# Binder edits against a bacterial RNA-binding S4 domain-containing protein

Target, an RNA-binding S4 domain-containing protein: MTDFTRDSTNDVHHAGVQAEREKAVTAREVVLEKQPVELYKVLKFEAMVHSGGMAKHVIEAGEVLVNGEVETRKRRKMVAGDSIAFNGECIRLVAKAD

Starting minibinder: SMSKEDIEQLKSIRYHLQIIMKNLRKLIDKYGSDSLKEAHSKAKKVYIKLDEITDAAEAKLAEEAKNQ

Predicted starting complex, target first:
Amino acid sequence: MTDFTRDSTNDVHHAGVQAEREKAVTAREVVLEKQPVELYKVLKFEAMVHSGGMAKHVIEAGEVLVNGEVETRKRRKMVAGDSIAFNGECIRLVAKAD
Amino acid sequence: SMSKEDIEQLKSIRYHLQIIMKNLRKLIDKYGSDSLKEAHSKAKKVYIKLDEITDAAEAKLAEEAKNQ
Repeated sequence: MTDFTRDSTNDVHHAGVQAEREKAVTAREVVLEKQPVELYKVLKFEAMVHSGGMAKHVIEAGEVLVNGEVETRKRRKMVAGDSIAFNGECIRLVAKAD
Repeated sequence: SMSKEDIEQLKSIRYHLQIIMKNLRKLIDKYGSDSLKEAHSKAKKVYIKLDEITDAAEAKLAEEAKNQ
């Protein structure tokens, strides 16, 4: 009888669900040919930036979100299941099927 | 080792390939063609290889500049 209040966070959950649902509607799936892969390389490979220098700059400036949080490490190792948001675009990384 | 000028040529080729990939994605988004998806997938693999070649050439040039 002590577990009946675990669902009392609906307000925060509803706001998060709507934001995630909107991102999922605009997100595209990106197949990783190899993993791990560095964050700045993913931005380049997906044409979200024009160059590696631009990728490093926007990451270090805090303009890139990984899994909903600001990431400033340009060489963060990315794997399937990760999401990236930048400049109004959102992608979800998925594993290559064998 | 590859010259600085040739490295800039590789970067130009890589840049234009990225534009091709963007344009292919626009057509895929509009039409959903499996043939276009395959073309894009192959172009992306070429882009990744070219990026590896370019990065390696840049790293080698930078290392040589340190050693004079």

Every structure and outcome described here is a model's prediction, and no binding has been measured.

## Step 1: leucine in place of Ile48

The edit is predicted to be severely damaging. Ile48, in the binder's second helix, rests against target Phe45; with leucine, the binder can no longer be placed reliably. The two side chains are equally large and similarly hydrophobic, which suggests that the fit depends on isoleucine's branching near the backbone. The starting design remains the reference for comparison.

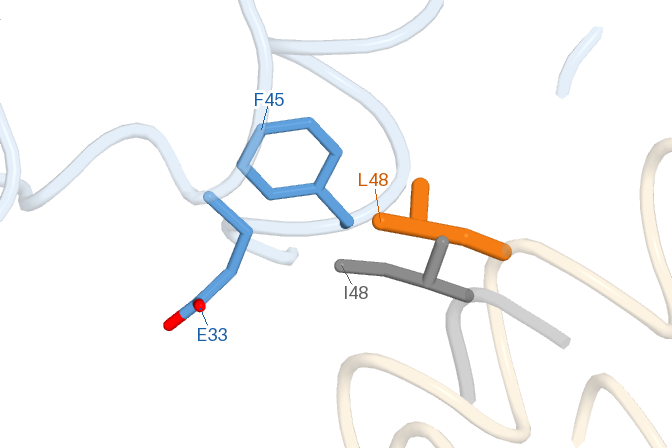
Leucine in place of Ile48 near target Glu33 and Phe45, with the old side chain gray, the new one orange and target residues blue. Throughout, dashed lines are the polar contacts of just the one model drawn; the text goes by what most predictions agree on, which may be fewer bonds.

## Step 2: serine in place of Asn23

Serine is predicted to be tolerated, leaving the design about level with the reference. Neither side chain at this first-helix position makes lasting contact with the target, so there is apparently little to gain or lose. The edit is not kept.

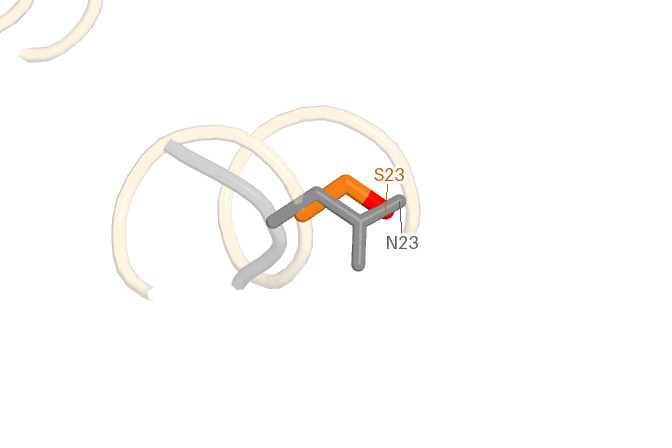
Serine in place of Asn23, with no target residue near enough to draw.

## Step 3: glutamate in place of Asp29 and of Asp55

With both edits, the modelled interface improves. Position 29, in the first helix, has no persistent target contact before or after. In the second helix, Asp55 forms a salt bridge with target Lys41, whereas the longer Glu55 pairs with target Lys44; binder Asp51 also loses its bridge to Lys41. These shifts do not obviously explain the gain, and neither edit can be credited separately. Both enter the new reference.

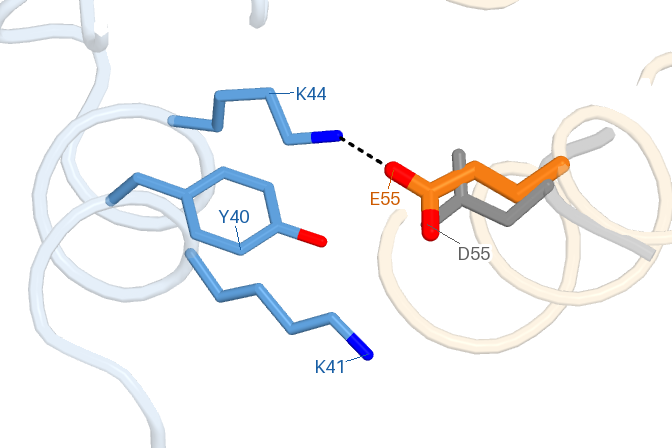
Glutamate in place of Asp55, with target Tyr40, Lys41 and Lys44.

## Step 4: phenylalanine in place of Tyr47

This variant is expected to be a weaker binder. Both rings lie against target Lys44 and Phe45 from the second helix, so the contacts do not account for the loss. The missing hydroxyl may matter, although it has no identified partner. Tyr47 stays.

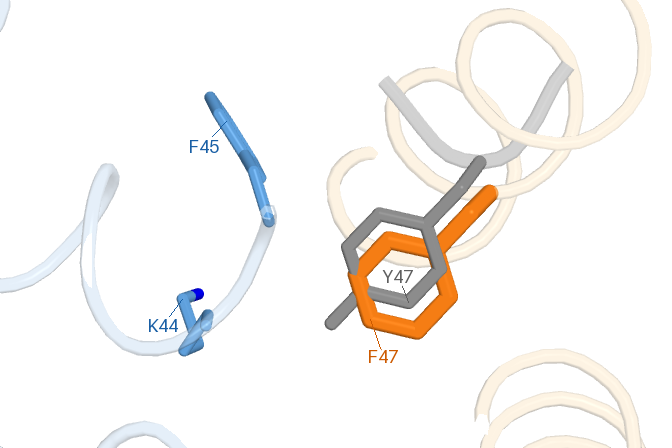
Phenylalanine in place of Tyr47, with target Lys44 and Phe45.

## Step 5: phenylalanine in place of Tyr47, leucine in place of Ile48

The pair is far inferior by the score. In the reference, both binder residues press on target Phe45, and Tyr47 also meets target Lys44; the variant has no dependable docking arrangement. Leucine alone did the same to the starting design, so it is the likelier main cause. Both edits are dropped.

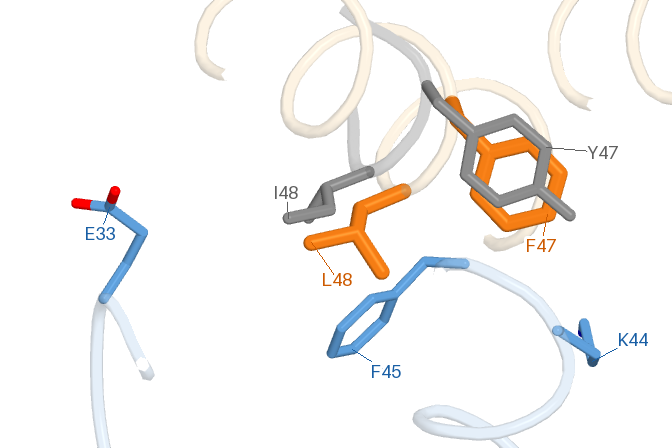
Phenylalanine in place of Tyr47 and leucine in place of Ile48, with target Glu33, Lys44 and Phe45.

## Step 6: methionine in place of Arg14

The result is expected to be a much stronger binder. Arg14, in the first helix, holds a positive charge close to that of target Lys44. Neutral methionine makes no lasting target contact, so the benefit probably comes from relieving repulsion. Binder Asp51 also regains its salt bridge with target Lys41. The reference now includes Met14.

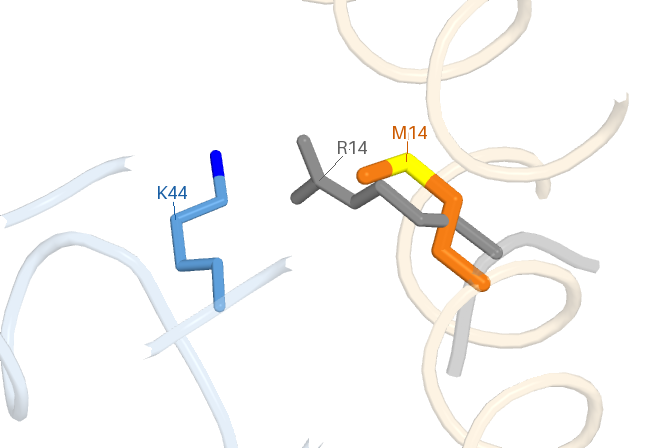
Methionine in place of Arg14, with target Lys44.

## Step 7: proline in place of Lys22

The modelled interface deteriorates. Proline touches target Ala47 just as lysine does, and a salt bridge even appears between binder Glu52 and target Lys34. The cost may lie in the binder's backbone: proline lacks the amide hydrogen needed for helical hydrogen bonding and could distort the first helix. Lys22 is retained.

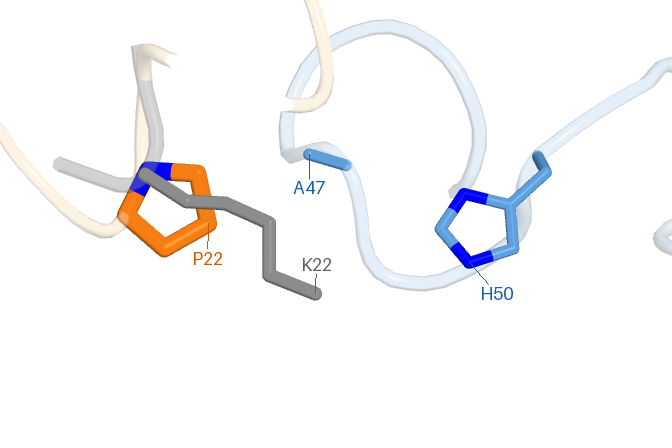
Proline in place of Lys22, with target Ala47 and His50.

## Step 8: glutamine in place of Tyr47

By the score, glutamine is greatly inferior. It still meets target Phe45 but gives up tyrosine's packing against target Lys44, and binder Gln18 loses its hydrogen bond to the backbone of target Val49. A broad ring may help seat both helices, which would fit the milder loss with phenylalanine. The reference is unchanged.

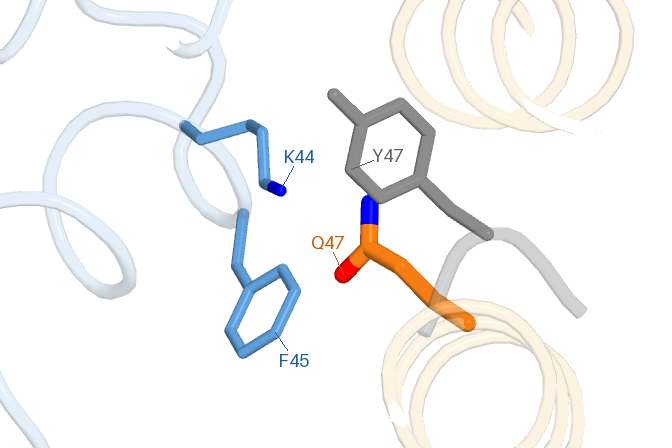
Glutamine in place of Tyr47, with target Lys44 and Phe45.

## Step 9: tyrosine in place of Arg25

Here the edit is predicted to be damaging. Arg25, in the first helix, lies against target Arg28 despite their like charges and donates a hydrogen bond to the backbone of target Glu46. Tyrosine preserves the packing and removes the charge but loses that bond, while binder Lys22 gains one to the backbone of target Ala47. Arginine's bond appears to outweigh any repulsion, and Arg25 stays.

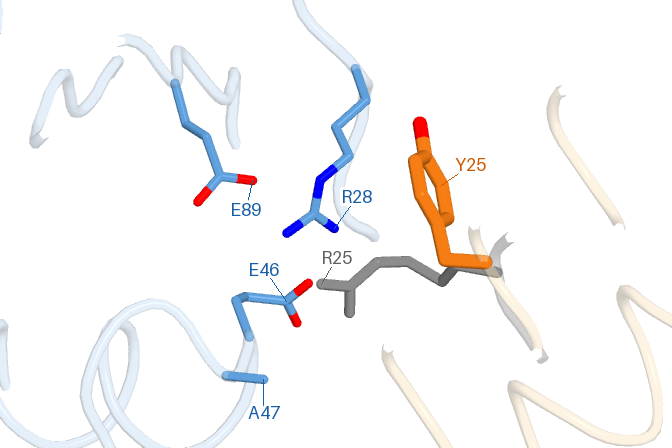
Tyrosine in place of Arg25, with target Arg28, Glu46, Ala47 and Glu89.

## Step 10: tyrosine in place of Glu55

A weaker binder is expected from this edit. In the current reference, Glu55 hydrogen-bonds to target Tyr40 and forms a salt bridge with target Lys41. Uncharged tyrosine finds no stable partner, suggesting that this lysine-rich patch prefers an acid. The edit is discarded.

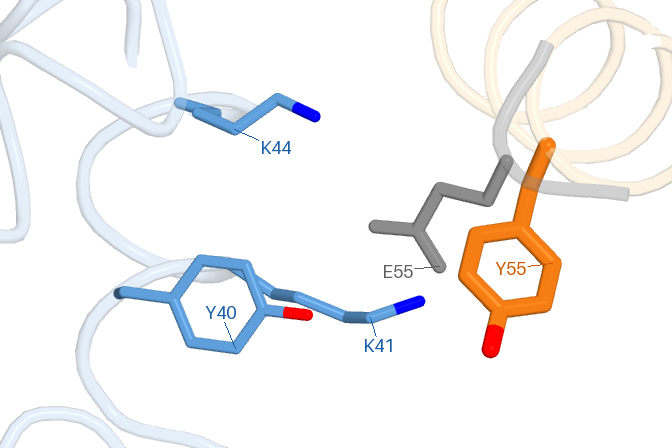
Tyrosine in place of Glu55, with target Tyr40, Lys41 and Lys44.

## Step 11: tyrosine in place of Arg25, leucine in place of Lys44

The modelled interface deteriorates sharply. Tyr25 again lies against target Arg28 without bonding to the backbone of target Glu46. In the second helix, binder Lys44 has a salt bridge to that same glutamate, which leucine trades for packing on target Phe45. The loss exceeds that from tyrosine alone, so leucine seems to add harm, plausibly by leaving Glu46 without its charged partner. Neither edit is kept.

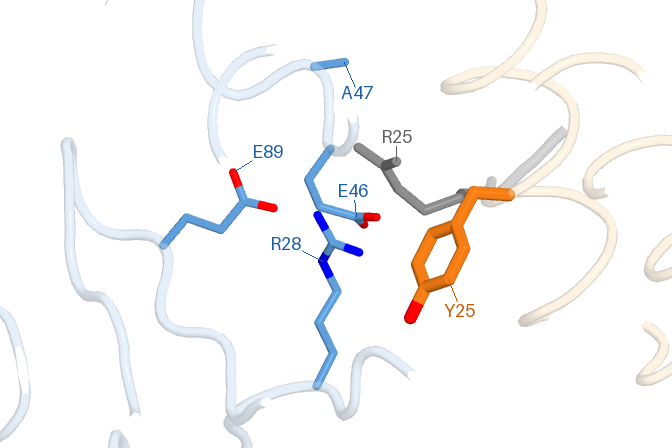
Tyrosine in place of Arg25, with target Arg28, Glu46, Ala47 and Glu89.

## Step 12: asparagine in place of Gln18

Asparagine is inferior by the score. From the first helix, Gln18 hydrogen-bonds to the backbone of target Lys44 and Val49 while nestling against the target's loop residues Ala47 and His50. The shorter amide keeps the Lys44 and Ala47 contacts and hydrogen-bonds to His50, but misses Val49. Glutamine's reach seems necessary to span the backbone sites, and it remains in the reference.

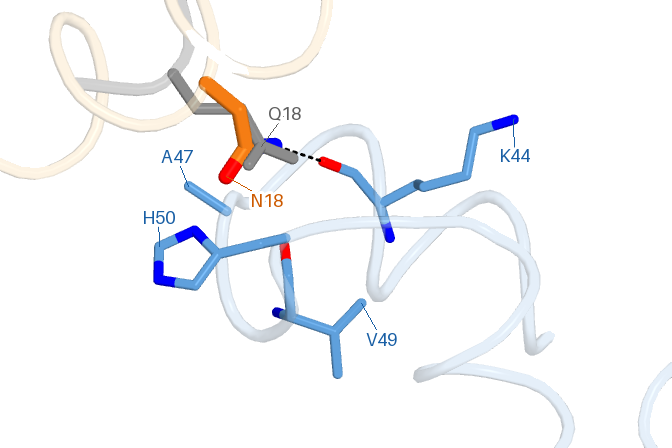
Asparagine in place of Gln18, with target Lys44, Ala47, Val49 and His50.

## Step 13: aspartate in place of Glu55

Restoring the original residue is predicted to be advantageous. Aspartate keeps the salt bridge with target Lys41 but lacks glutamate's hydrogen bond to target Tyr40, so the contacts alone do not explain the gain. A shorter acid may sacrifice less flexibility on pairing. This result also cautions against crediting Glu55 for step 3, although Arg14 was still present there. Asp55 joins Met14 and Glu29 in the new reference.

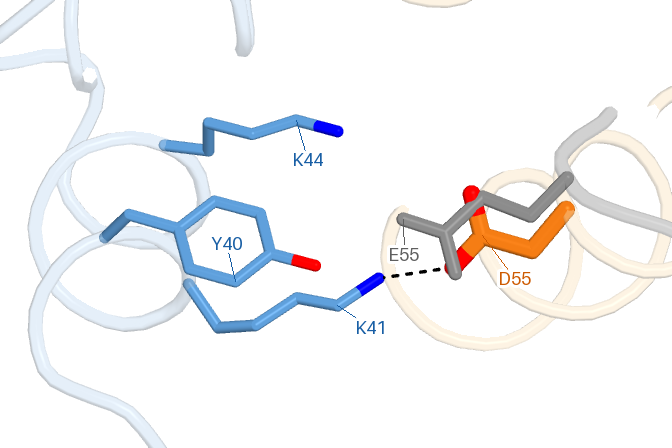
Aspartate in place of Glu55, with target Tyr40, Lys41 and Lys44.

## Step 14: leucine in place of Gln18

With leucine, the design is expected to be a far weaker binder. It touches target Ala47 but loses the contact with His50 and cannot hydrogen-bond to the backbone of target Lys44 or Val49. A new salt bridge between binder Arg25 and target Glu89 does not compensate. Leucine fares worse than asparagine did, consistent with a site that needs polar bonding as well as reach. Gln18 stays.

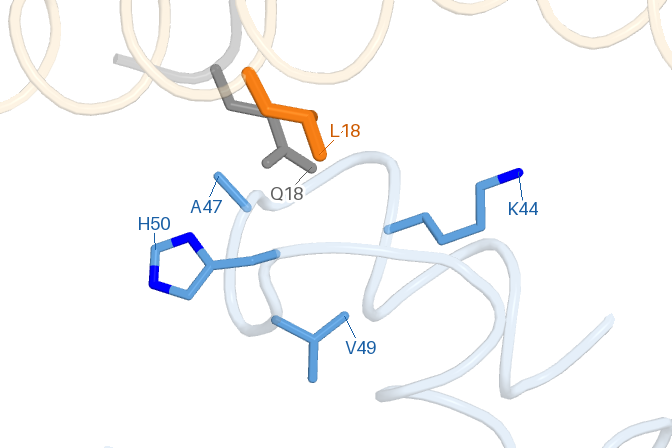
Leucine in place of Gln18, with target Lys44, Ala47, Val49 and His50.

## Step 15: leucine in place of Gln18, tyrosine in place of Asp51

Together these edits are predicted to be highly damaging, and the binder's placement becomes uncertain. Besides removing Gln18's backbone bonds, they remove a second-helix acid that packs against target Lys41 and Phe45 and forms salt bridges with target Lys41 and Lys44. Tyrosine cannot supply that charge, but leucine alone already causes a large loss, leaving tyrosine's share unclear. The reference stands.

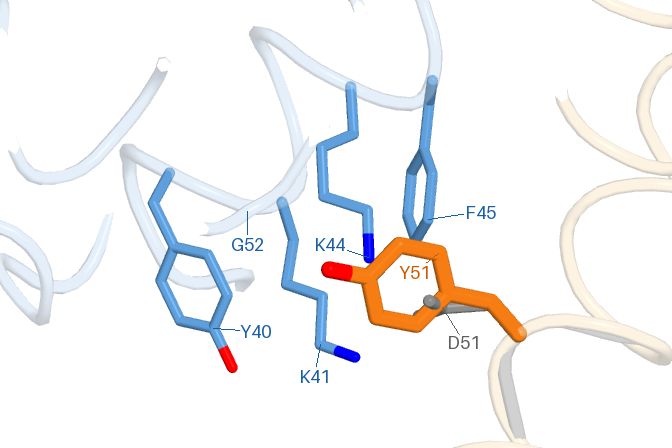
Tyrosine in place of Asp51, overlaid on the earlier design's pose, with target Tyr40, Lys41, Lys44, Phe45 and Gly52.

## Step 16: arginine in place of Lys22, lysine in place of Asp51

This combination is much inferior by the score and yields no trustworthy binding geometry. Arginine preserves the charge of Lys22, which rests on target Ala47. Lysine at 51 reverses the charge that pairs with target Lys41 and Lys44. Repulsion there is a plausible cause, though neither edit is tested alone. Both are set aside.

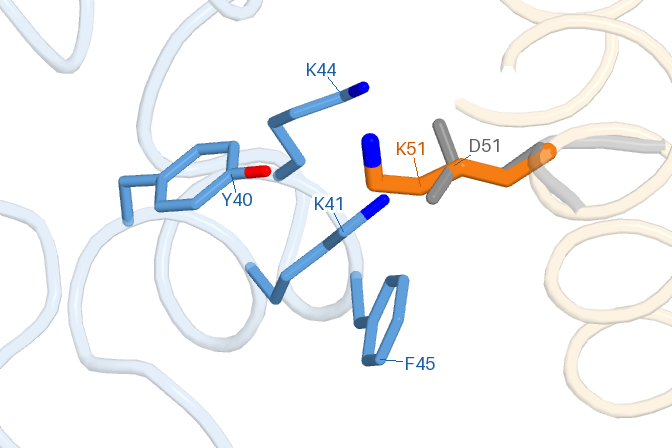
Lysine in place of Asp51, overlaid on the earlier design's pose, with target Tyr40, Lys41, Lys44 and Phe45.

## Step 17: valine in place of Lys44

With valine, the modelled interface deteriorates. The binder loses its Lys44 salt bridge to target Glu46, and the short replacement only grazes target Phe45. As with leucine in step 11, hydrophobic contact seems a poor substitute for the charge pair. The lysine is retained.

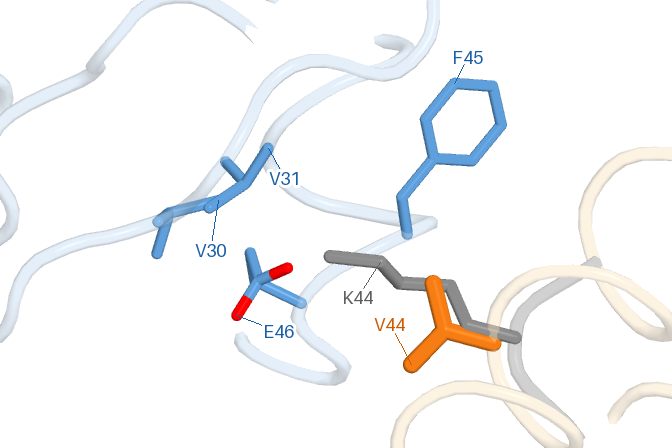
Valine in place of binder Lys44, with target Val30, Val31, Phe45 and Glu46.

## Step 18: asparagine in place of Gln18, lysine in place of Tyr47

A considerably weaker binder is expected. Asn18 touches target Ala47 and bonds to the backbone of His50, abandoning glutamine's bonds to target Lys44 and Val49. Lys47 hydrogen-bonds to the backbone of target Lys44 and Phe45 and still lies against Phe45, but lacks tyrosine's packing on Lys44. Binder Lys44 gains packing against target Glu46. Asparagine alone cost less in an earlier reference, hinting that losing the ring adds harm despite the new bonds. Neither edit is adopted.

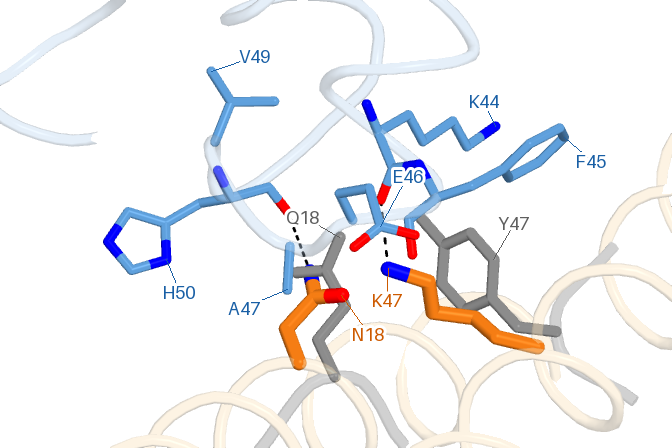
Asparagine in place of Gln18 and lysine in place of Tyr47, with target Lys44, Phe45, Glu46, Ala47, Val49 and His50.

## The resulting design

The best design is the reference from step 13: SMSKEDIEQLKSIMYHLQIIMKNLRKLIEKYGSDSLKEAHSKAKKVYIKLDEITDAAEAKLAEEAKNQ

It differs from the start by methionine in place of Arg14 and glutamate in place of Asp29. It is far superior by the score, and its interface is modelled with confidence.

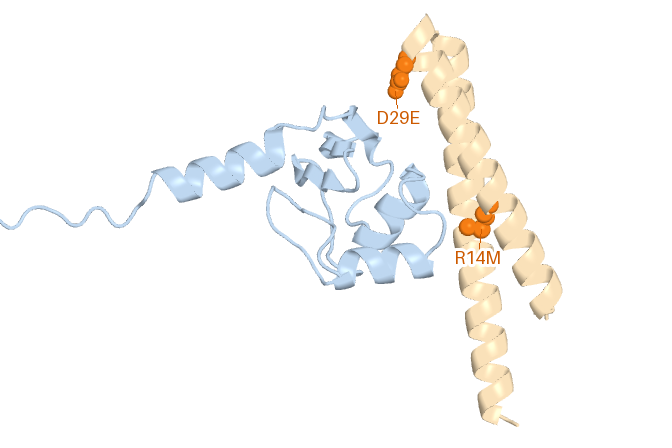
The final complex, with the target pale blue, the binder pale orange and side chains that differ from the start as orange spheres.

## What the target wants from a binder

Around target Phe45, the predictions favor specific shapes: tyrosine at binder position 47 and isoleucine at 48, where even close relatives fare worse. They favor glutamine at 18, long and polar enough to bond to the backbone of target Lys44 and Val49. Binder Tyr15 and Lys22 add packing against target His50 and Ala47, respectively.

Charge is best matched locally. Target Lys41 and Lys44 appear to prefer acids at binder positions 51 and 55, with aspartate ahead at 55 and the evidence at 51 limited to combined edits. Target Glu46 is served by binder Lys44 and Arg25, both salt-bridged to it in the final model.

The predictions argue against proline at 22, against exchanging these polar contacts for hydrophobic bulk, and against arginine at 14, where neutral methionine gives the largest gain. Like charges must still be judged individually, since binder Arg25 sits beside target Arg28 and is favored over tyrosine, apparently for the bonding it supplies.